A methionine, exposed on a β-strand just before a serine-rich loop, marks the binding site on the target, a DUF3168 domain-containing protein from Bacillota. The surrounding sheet mixes hydrophobic and acidic side chains, and an 82-residue minibinder lays two helices across it. All structures and binding changes described here are computational predictions, not observations.

Target sequence: MLDVKTWLETTGLDVGYVSFESPPPLPYIVYMEDVDCFGSDFSNDLVDRSFSVELYSRKPGSNAENLIEALLDEKAFNYTKNTMWLSSERCHMTVYNFTFTERK

Starting binder sequence: DEEEEEEEEREIEEEMERMWRNYRRTFREEVEELRRSGGPGSRKEIKKLIRMYKNFVQNVMQFQQAHQAERRRRRREEEDED

Here is the predicted structure of the unmutated complex.
Amino acid sequence: MLDVKTWLETTGLDVGYVSFESPPPLPYIVYMEDVDCFGSDFSNDLVDRSFSVELYSRKPGSNAENLIEALLDEKAFNYTKNTMWLSSERCHMTVYNFTFTERK
Amino acid sequence: DEEEEEEEEREIEEEMERMWRNYRRTFREEVEELRRSGGPGSRKEIKKLIRMYKNFVQNVMQFQQAHQAERRRRRREEEDED
């Protein structure tokens, strides 16, 4: 099964599951795995994996976005992308949501 | 009027960010507590919390985008009124 943390780390950015105890300098990645939405498939060979990937960056349209999107595109994952400005933290948070099916 | 509308819009955006920060803080604390305790079913509970957090973030972002789009549409209508 895909090791999503290691896969995201190939961008060269720091990657934390859910959070960091102490956030690294921007940009960085936080990811989390959601519950299986269709884990009741009648096949024992397949599992659906659902992820949310949060990129924290100083500017929108950053090189970090290009790196993450290249990974998603190489796997041909269908994803949604949304960005929010966080004024108190003076950064952007860009969220990629995607789901894919894997063999056990 | 314009100044008052701008202030109200800013207050809405600030409240949305505050709600998200509070939710994120609580979510991260609950996940960390479950990870440290490691009790039965903690993995399943963590995934459930992640799903709820993901839905919340998506709703906040959709609201913010709709708010900004409505604001831009109103400005265009005001320009075309003459």

Target residues are always identified as such, and all others belong to the binder. Each variant is made from and compared with the working design, the best so far, which is initially the starting binder.

## Variant 1: E17H, K47I, Y53L

E17 hydrogen-bonds to target loop residues S87 and S88, K47 touches target V35, and Y53 rests on target M32 while hydrogen-bonding to target E54. Predicted affinity decreases sharply, and the mutations are dropped. The variant cannot be placed reliably, so blaming the loss of the carboxylate and hydroxyl remains conjecture.

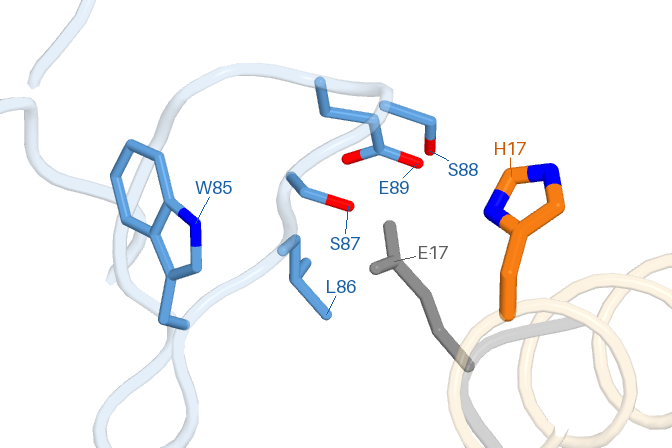
E17H overlaid on the earlier pose near target S87 and S88, with the old side chain gray, the new one orange and target residues blue. In every panel, a dashed line is a polar contact in that particular model; the text goes by what most predictions agree on, which may be fewer bonds.

## Variant 2: V57L, Q65K

On helix 2, V57 only grazes target M93 and V95, and Q65 hydrogen-bonds to target N82. The pair is predicted to improve binding and enters the working design. L57 now sits against both hydrophobic residues, K65 keeps the hydrogen bond, and V60 meets target M84. Leucine's extra reach plausibly fills a gap, though neither mutation is tested alone.

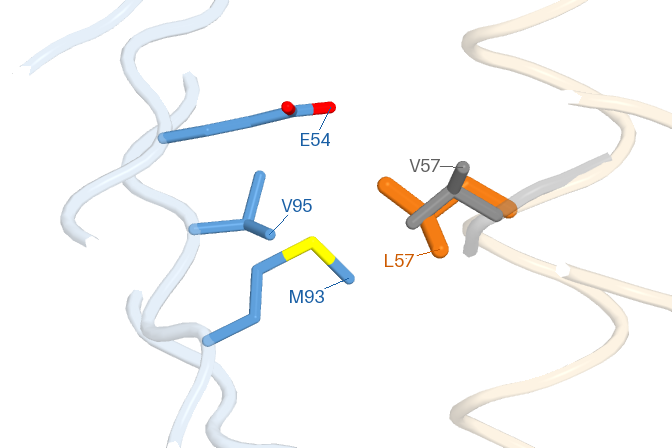
V57L beside target E54, M93 and V95.

## Variant 3: R21S, F27Y, V31I

Along helix 1, R21 hydrogen-bonds to target S88, F27 covers target V18 and M32, and V31 also touches target V18. The variant badly underperforms in silico and is discarded. No dependable pose emerges. Larger side chains may crowd the hydrophobic patch, or serine may fall short of the loop.

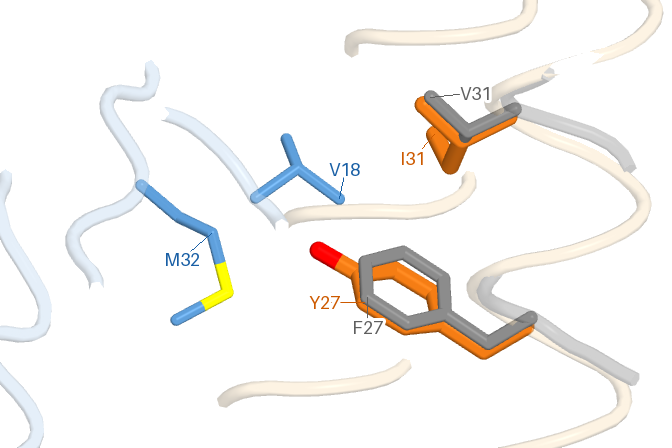
F27Y and V31I near target V18 and M32.

## Variant 4: E17R, R21E, R28V

E17 and R21 hydrogen-bond to the target's serine loop, while R28 leans on target S19. Computed binding goes down, so the working design stands. R17 lies against target M84 instead, and E21 and V28 make only glancing contact. The lost loop hydrogen bonds are a likely cost, since arginine cannot replace glutamate as an acceptor.

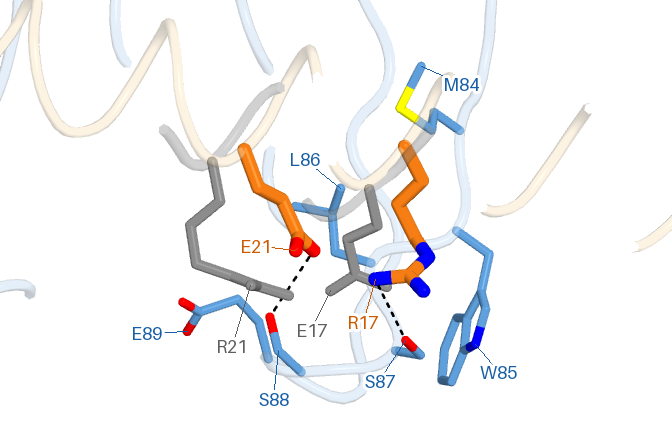
E17R and R21E along target residues M84 to E89.

## Variant 5: W20F, K54R, Q62V

W20 sits on target M84, L86 and M93. K54 forms a salt bridge with target D34 and touches target N97, while Q62 has no lasting contact. Predicted affinity increases, and all three mutations are carried forward. F20 covers the same patch, and V62 stays off the target. R54 stretches over target M32 and S50, hydrogen-bonding to target S52 and the backbone of target F51. Its broad guanidinium group may suit this strand better than lysine's amine, although its contribution is not isolated.

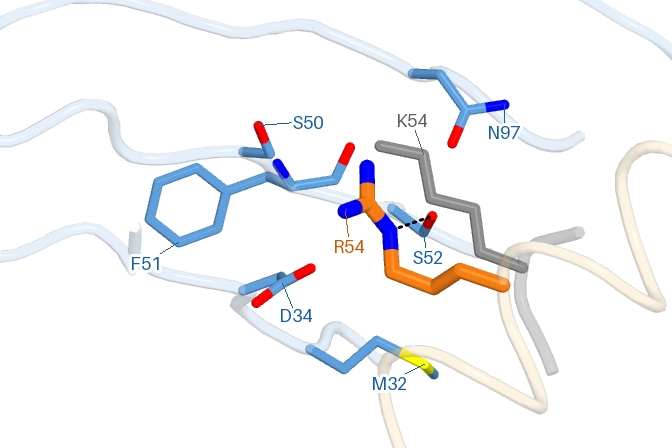
K54R among target M32, D34, S50, F51, S52 and N97.

## Variant 6: E17I, F20Y, R24N

E17 holds the target's serine loop, F20 covers the adjacent hydrophobic patch, and R24 hydrogen-bonds to target Y56 and pairs with target E89. These mutations are predicted to destabilize the complex greatly and are not kept. Y20 gains a hydrogen bond to target Y56, but I17 retains only target L86, and N24 scarcely reaches the surface. The polar losses probably outweigh the gain.

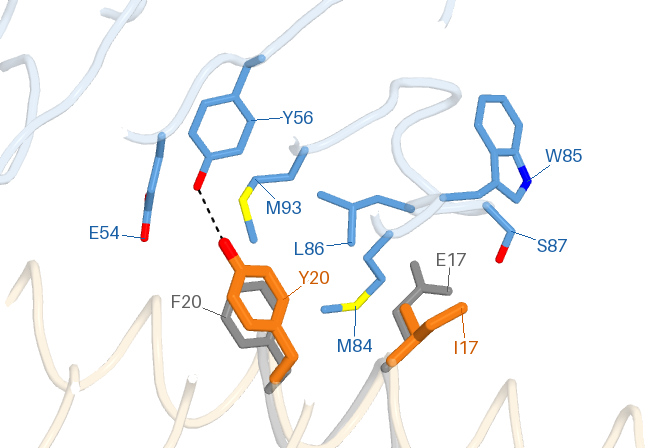
E17I and F20Y near target Y56, M84, L86 and S87.

## Variant 7: R21K, Q64M, H67L

R21 hydrogen-bonds to target S88, Q64 touches target M84, and H67 has no persistent partner. Computed binding is essentially unchanged, and the working design stays. K21 preserves the hydrogen bond, M64 preserves the packing, and L67 remains unengaged, which may explain the tie.

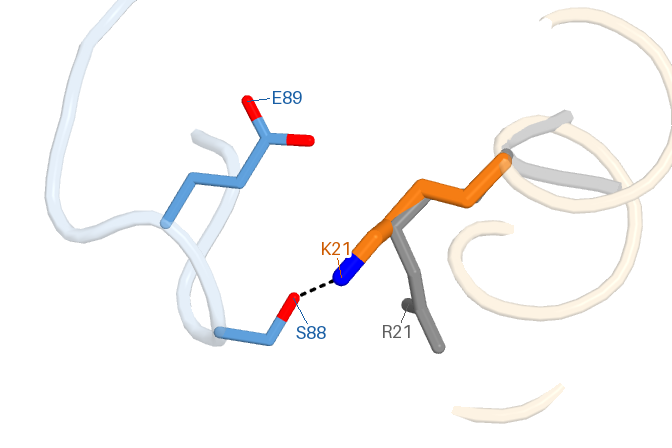
R21K beside target S88 and E89.

## Variant 8: R24E, F27I, M61L

R24 links target Y56 and E89, F27 lies on target V18 and M32, and M61 nestles among target N82, M84 and V95. The set is predicted to impair binding severely and is rejected. Its placement is too uncertain to assign contacts, but E24 could be repelled by target E54 and E89.

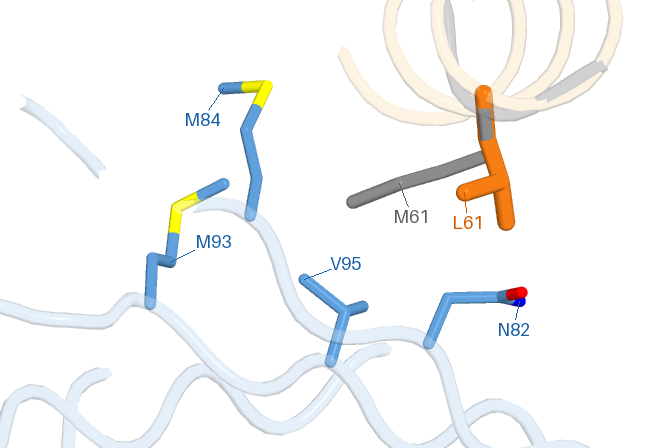
M61L overlaid on the earlier pose, with target N82, M84, M93 and V95.

## Variant 9: R21L, Y53K

R21 hydrogen-bonds to target S88, and Y53 contacts target M32 and E54. This variant underperforms in silico and is set aside. L21 only brushes the loop. K53 forms a salt bridge with target E54, but R28 loses its own, along with hydrogen bonds to target V18 and Y56. The new charge pair may simply displace an existing network.

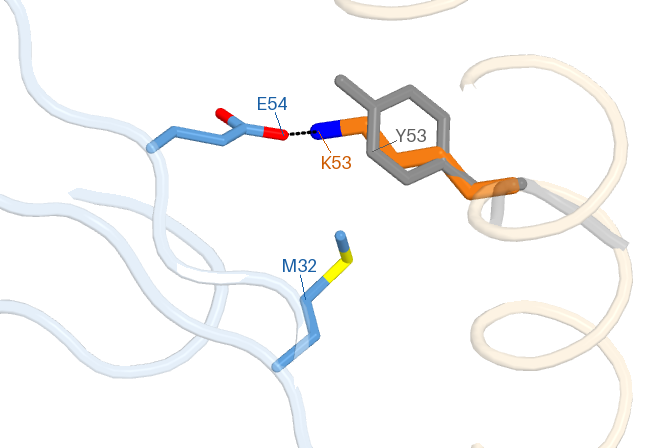
Y53K next to target M32 and E54.

## Variant 10: Y53N, R54K, M61H

Y53 engages target M32 and E54, R54 follows target S50 to S52, and M61 touches target N82, M84 and V95. Computed binding goes down steeply, and nothing is retained. N53 hardly reaches its partners, K54 returns to target D34 and N97, and H61 contacts only target N82. Reduced packing across the sheet is a reasonable explanation.

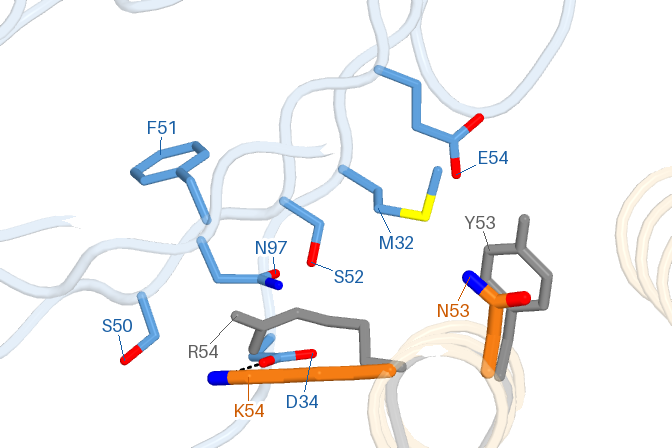
R54K and Y53N with target M32, D34, S52, E54 and N97.

## Variant 11: R28I, M61V, Q64M

R28 touches target S19 and makes polar contacts with target V18, E54 and Y56, while M61 and Q64 share target M84. Predicted affinity holds about level, leaving the working design in place. I28 keeps only target S19, V61 only target N82, and M64 stays on target M84. Additional packing by L57 and a hydrogen bond from Q58 to target N97 may compensate.

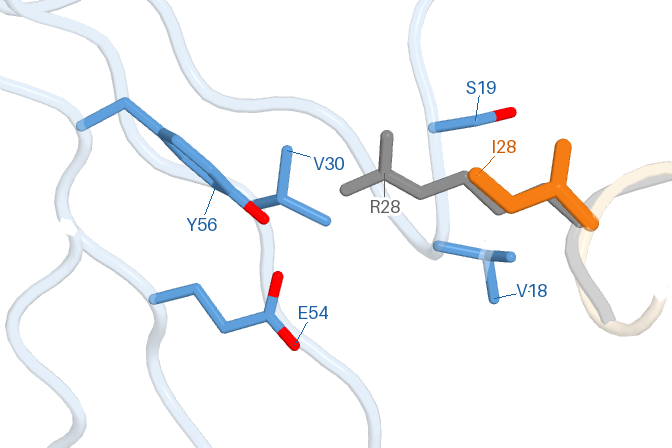
R28I near target V18, S19, E54 and Y56.

## Variant 12: E17K, F20Y, R24N

E17 hydrogen-bonds to target S87 and S88, F20 rests on target M84, L86 and M93, and R24 bridges target Y56 and E89. Predicted affinity decreases greatly, and the variant is dropped. It has no trustworthy pose, but it removes the same polar groups as variant 6 and may suffer for the same reason.

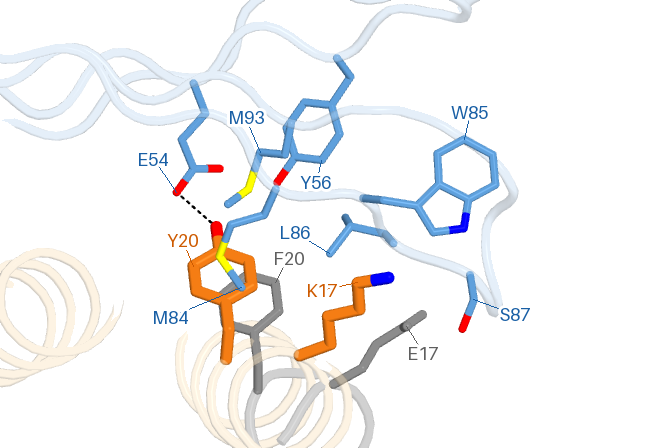
F20Y and E17K near target Y56, M84, L86 and S87.

## Variant 13: Y53G, R54P, V60I

Y53 and R54 share target M32 and hydrogen-bond to the sheet, and V60 touches target M84. The combination is predicted to destabilize the complex strongly and is discarded. G53 loses steady contact, P54 touches only target S52, and I60 still meets target M84. Beyond removing interactions, glycine and proline probably weaken helix 2, as both are poor helix formers.

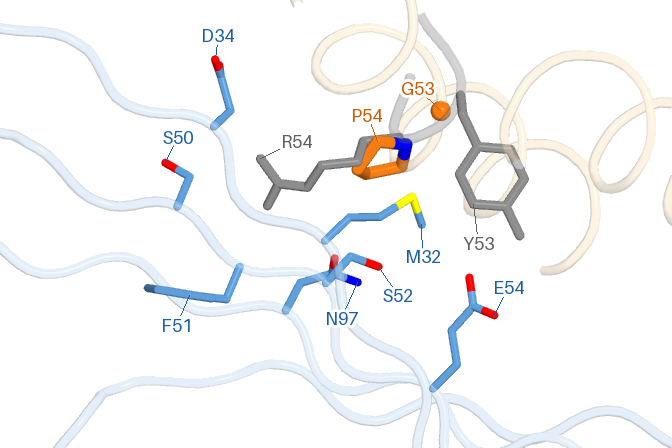
R54P and Y53G over target M32, F51, S52 and E54.

## Variant 14: R51L, V60I

R51 forms salt bridges with target D34 and D36, while V60 abuts target M84. The pair is predicted to impair binding and is not adopted. I60 maintains its contact, whereas L51 merely skims target D34. Removing a positive charge from this acidic strand seems the likelier cause, although R24 and R28 also rearrange.

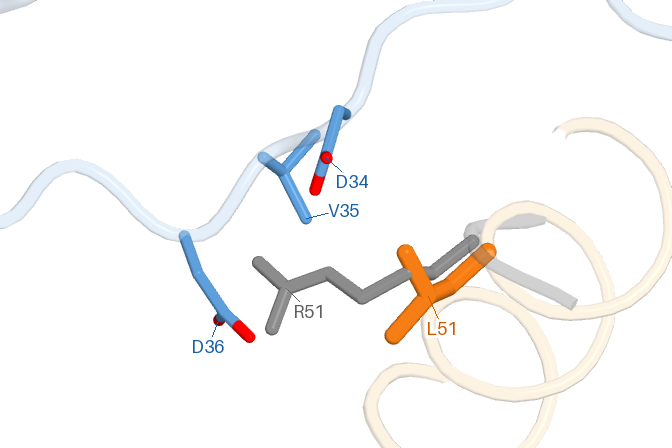
R51L beside target D34, V35 and D36.

## Variant 15: R24W, R51H, R54V

R24 pairs with target E89, R51 with target D34 and D36, and R54 hydrogen-bonds to target F51 and S52. In silico, the variant underperforms by a wide margin and is rejected. W24 and H51 hydrogen-bond to target Y56 and D34, respectively, but the salt bridges vanish and V54 makes little contact. This acidic surface appears to favor long, positive side chains.

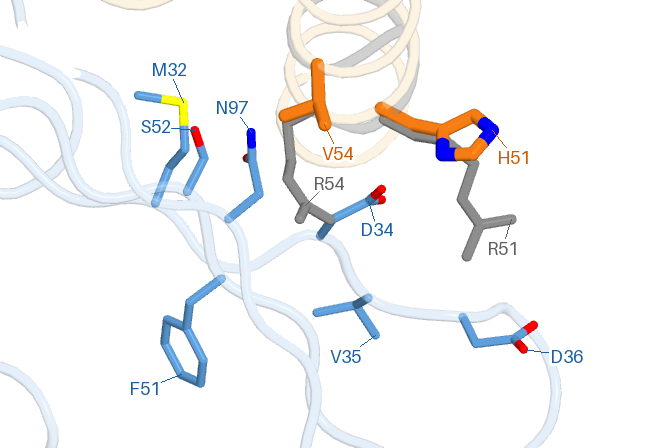
R54V and R51H with target M32, D34, D36 and S52.

## Variant 16: E17K, F20A

E17 hydrogen-bonds to the target's serine loop, and F20 spans target M84, L86 and M93. Computed binding goes far down, so neither mutation is kept. Both new side chains reach only target M84. Lysine presumably cannot satisfy the loop's hydrogen-bond donors, and alanine is likely too small to cover the patch.

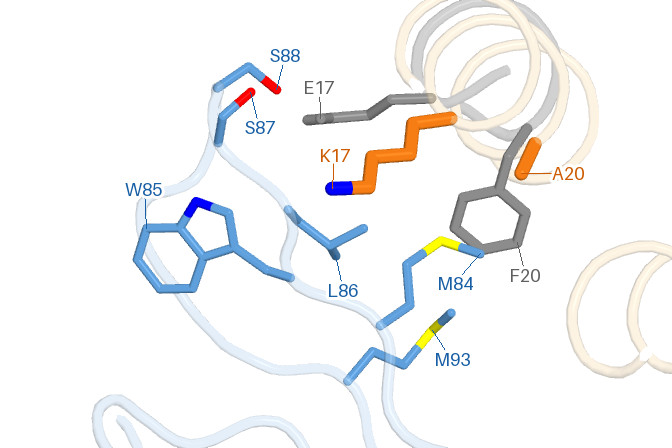
E17K and F20A near target M84, L86, S87, S88 and M93.

## Variant 17: R24Y, V31N

R24 engages target Y56 and E89, and V31 leans against target V18. Predicted affinity decreases drastically, and the working design is unchanged. With no reliable pose, the cause is uncertain, though tyrosine cannot form the salt bridge and asparagine puts a polar group at a hydrophobic contact.

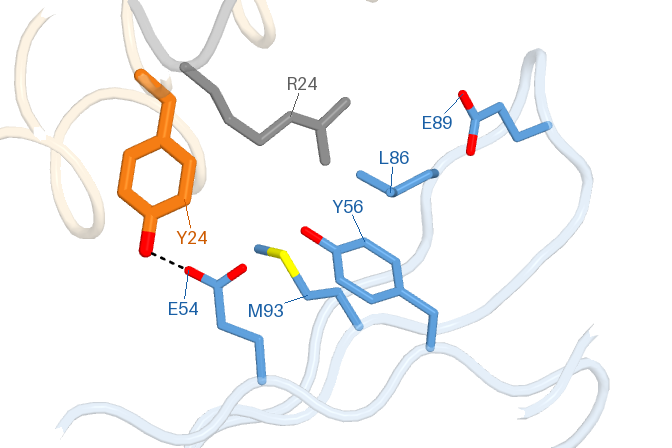
R24Y among target E54, Y56, L86 and E89.

## Variant 18: F63T, Q64M, K65E

F63 makes no consistent contact, Q64 touches target M84, and K65 hydrogen-bonds to target N82. The variant outperforms the working design in silico and replaces it. T63 remains unengaged and M64 stays on target M84. E65 keeps the hydrogen bond, adds one to the backbone of target T83, and lies against target N82 and T83. Because Q64M also appears in two neutral variants, E65 is a plausible contributor, but the effects cannot be separated.

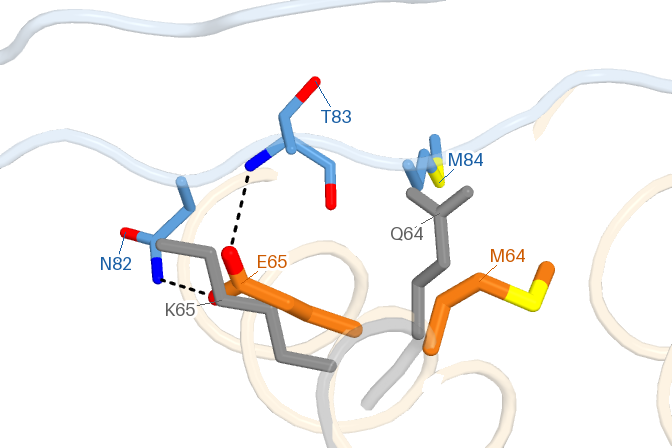
K65E and Q64M near target N82, T83 and M84, with the old binder overlaid on the new pose.

## What the predictions favor

Variant 18 is the best design overall, with computed binding far above that of the start and a confidently modelled interface. Relative to the starting binder, it carries W20F, K54R, V57L, Q62V, F63T, Q64M and Q65E.

Final binder sequence: DEEEEEEEEREIEEEMERMFRNYRRTFREEVEELRRSGGPGSRKEIKKLIRMYRNFLQNVMVTMEAHQAERRRRRREEEDED

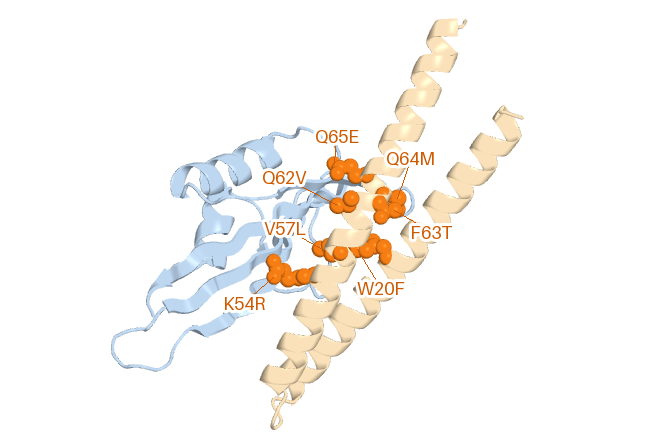
The final complex, with the target pale blue, the binder pale orange and side chains that differ from the start as orange spheres.

Since mutations always come in groups, preferences at single positions are inferences. On helix 1, the predictions favor glutamate at 17 for target S87 and S88, an aromatic ring such as phenylalanine at 20 over target M84, L86 and M93, and arginine at 24 between target Y56 and E89. Position 21 suits arginine or lysine, and the hydrophobic F27 and V31 cover target V18.

On helix 2, they favor positive side chains at 47 and 51 facing target D34 and D36, tyrosine at 53 for target M32 and E54, and arginine at 54 along target S50 to S52. Nonpolar residues at 57, 60, 61 and 64 cover the region around target M84 and V95, while glutamate at 65 reaches target N82 and T83. Positions 28, 61 and 64 allow some variation.

The predictions argue against replacing E17, R24 or Y53, stripping positive charge from the acidic sheet, putting very small side chains over hydrophobic patches, and placing glycine or proline within the contacting stretch of helix 2.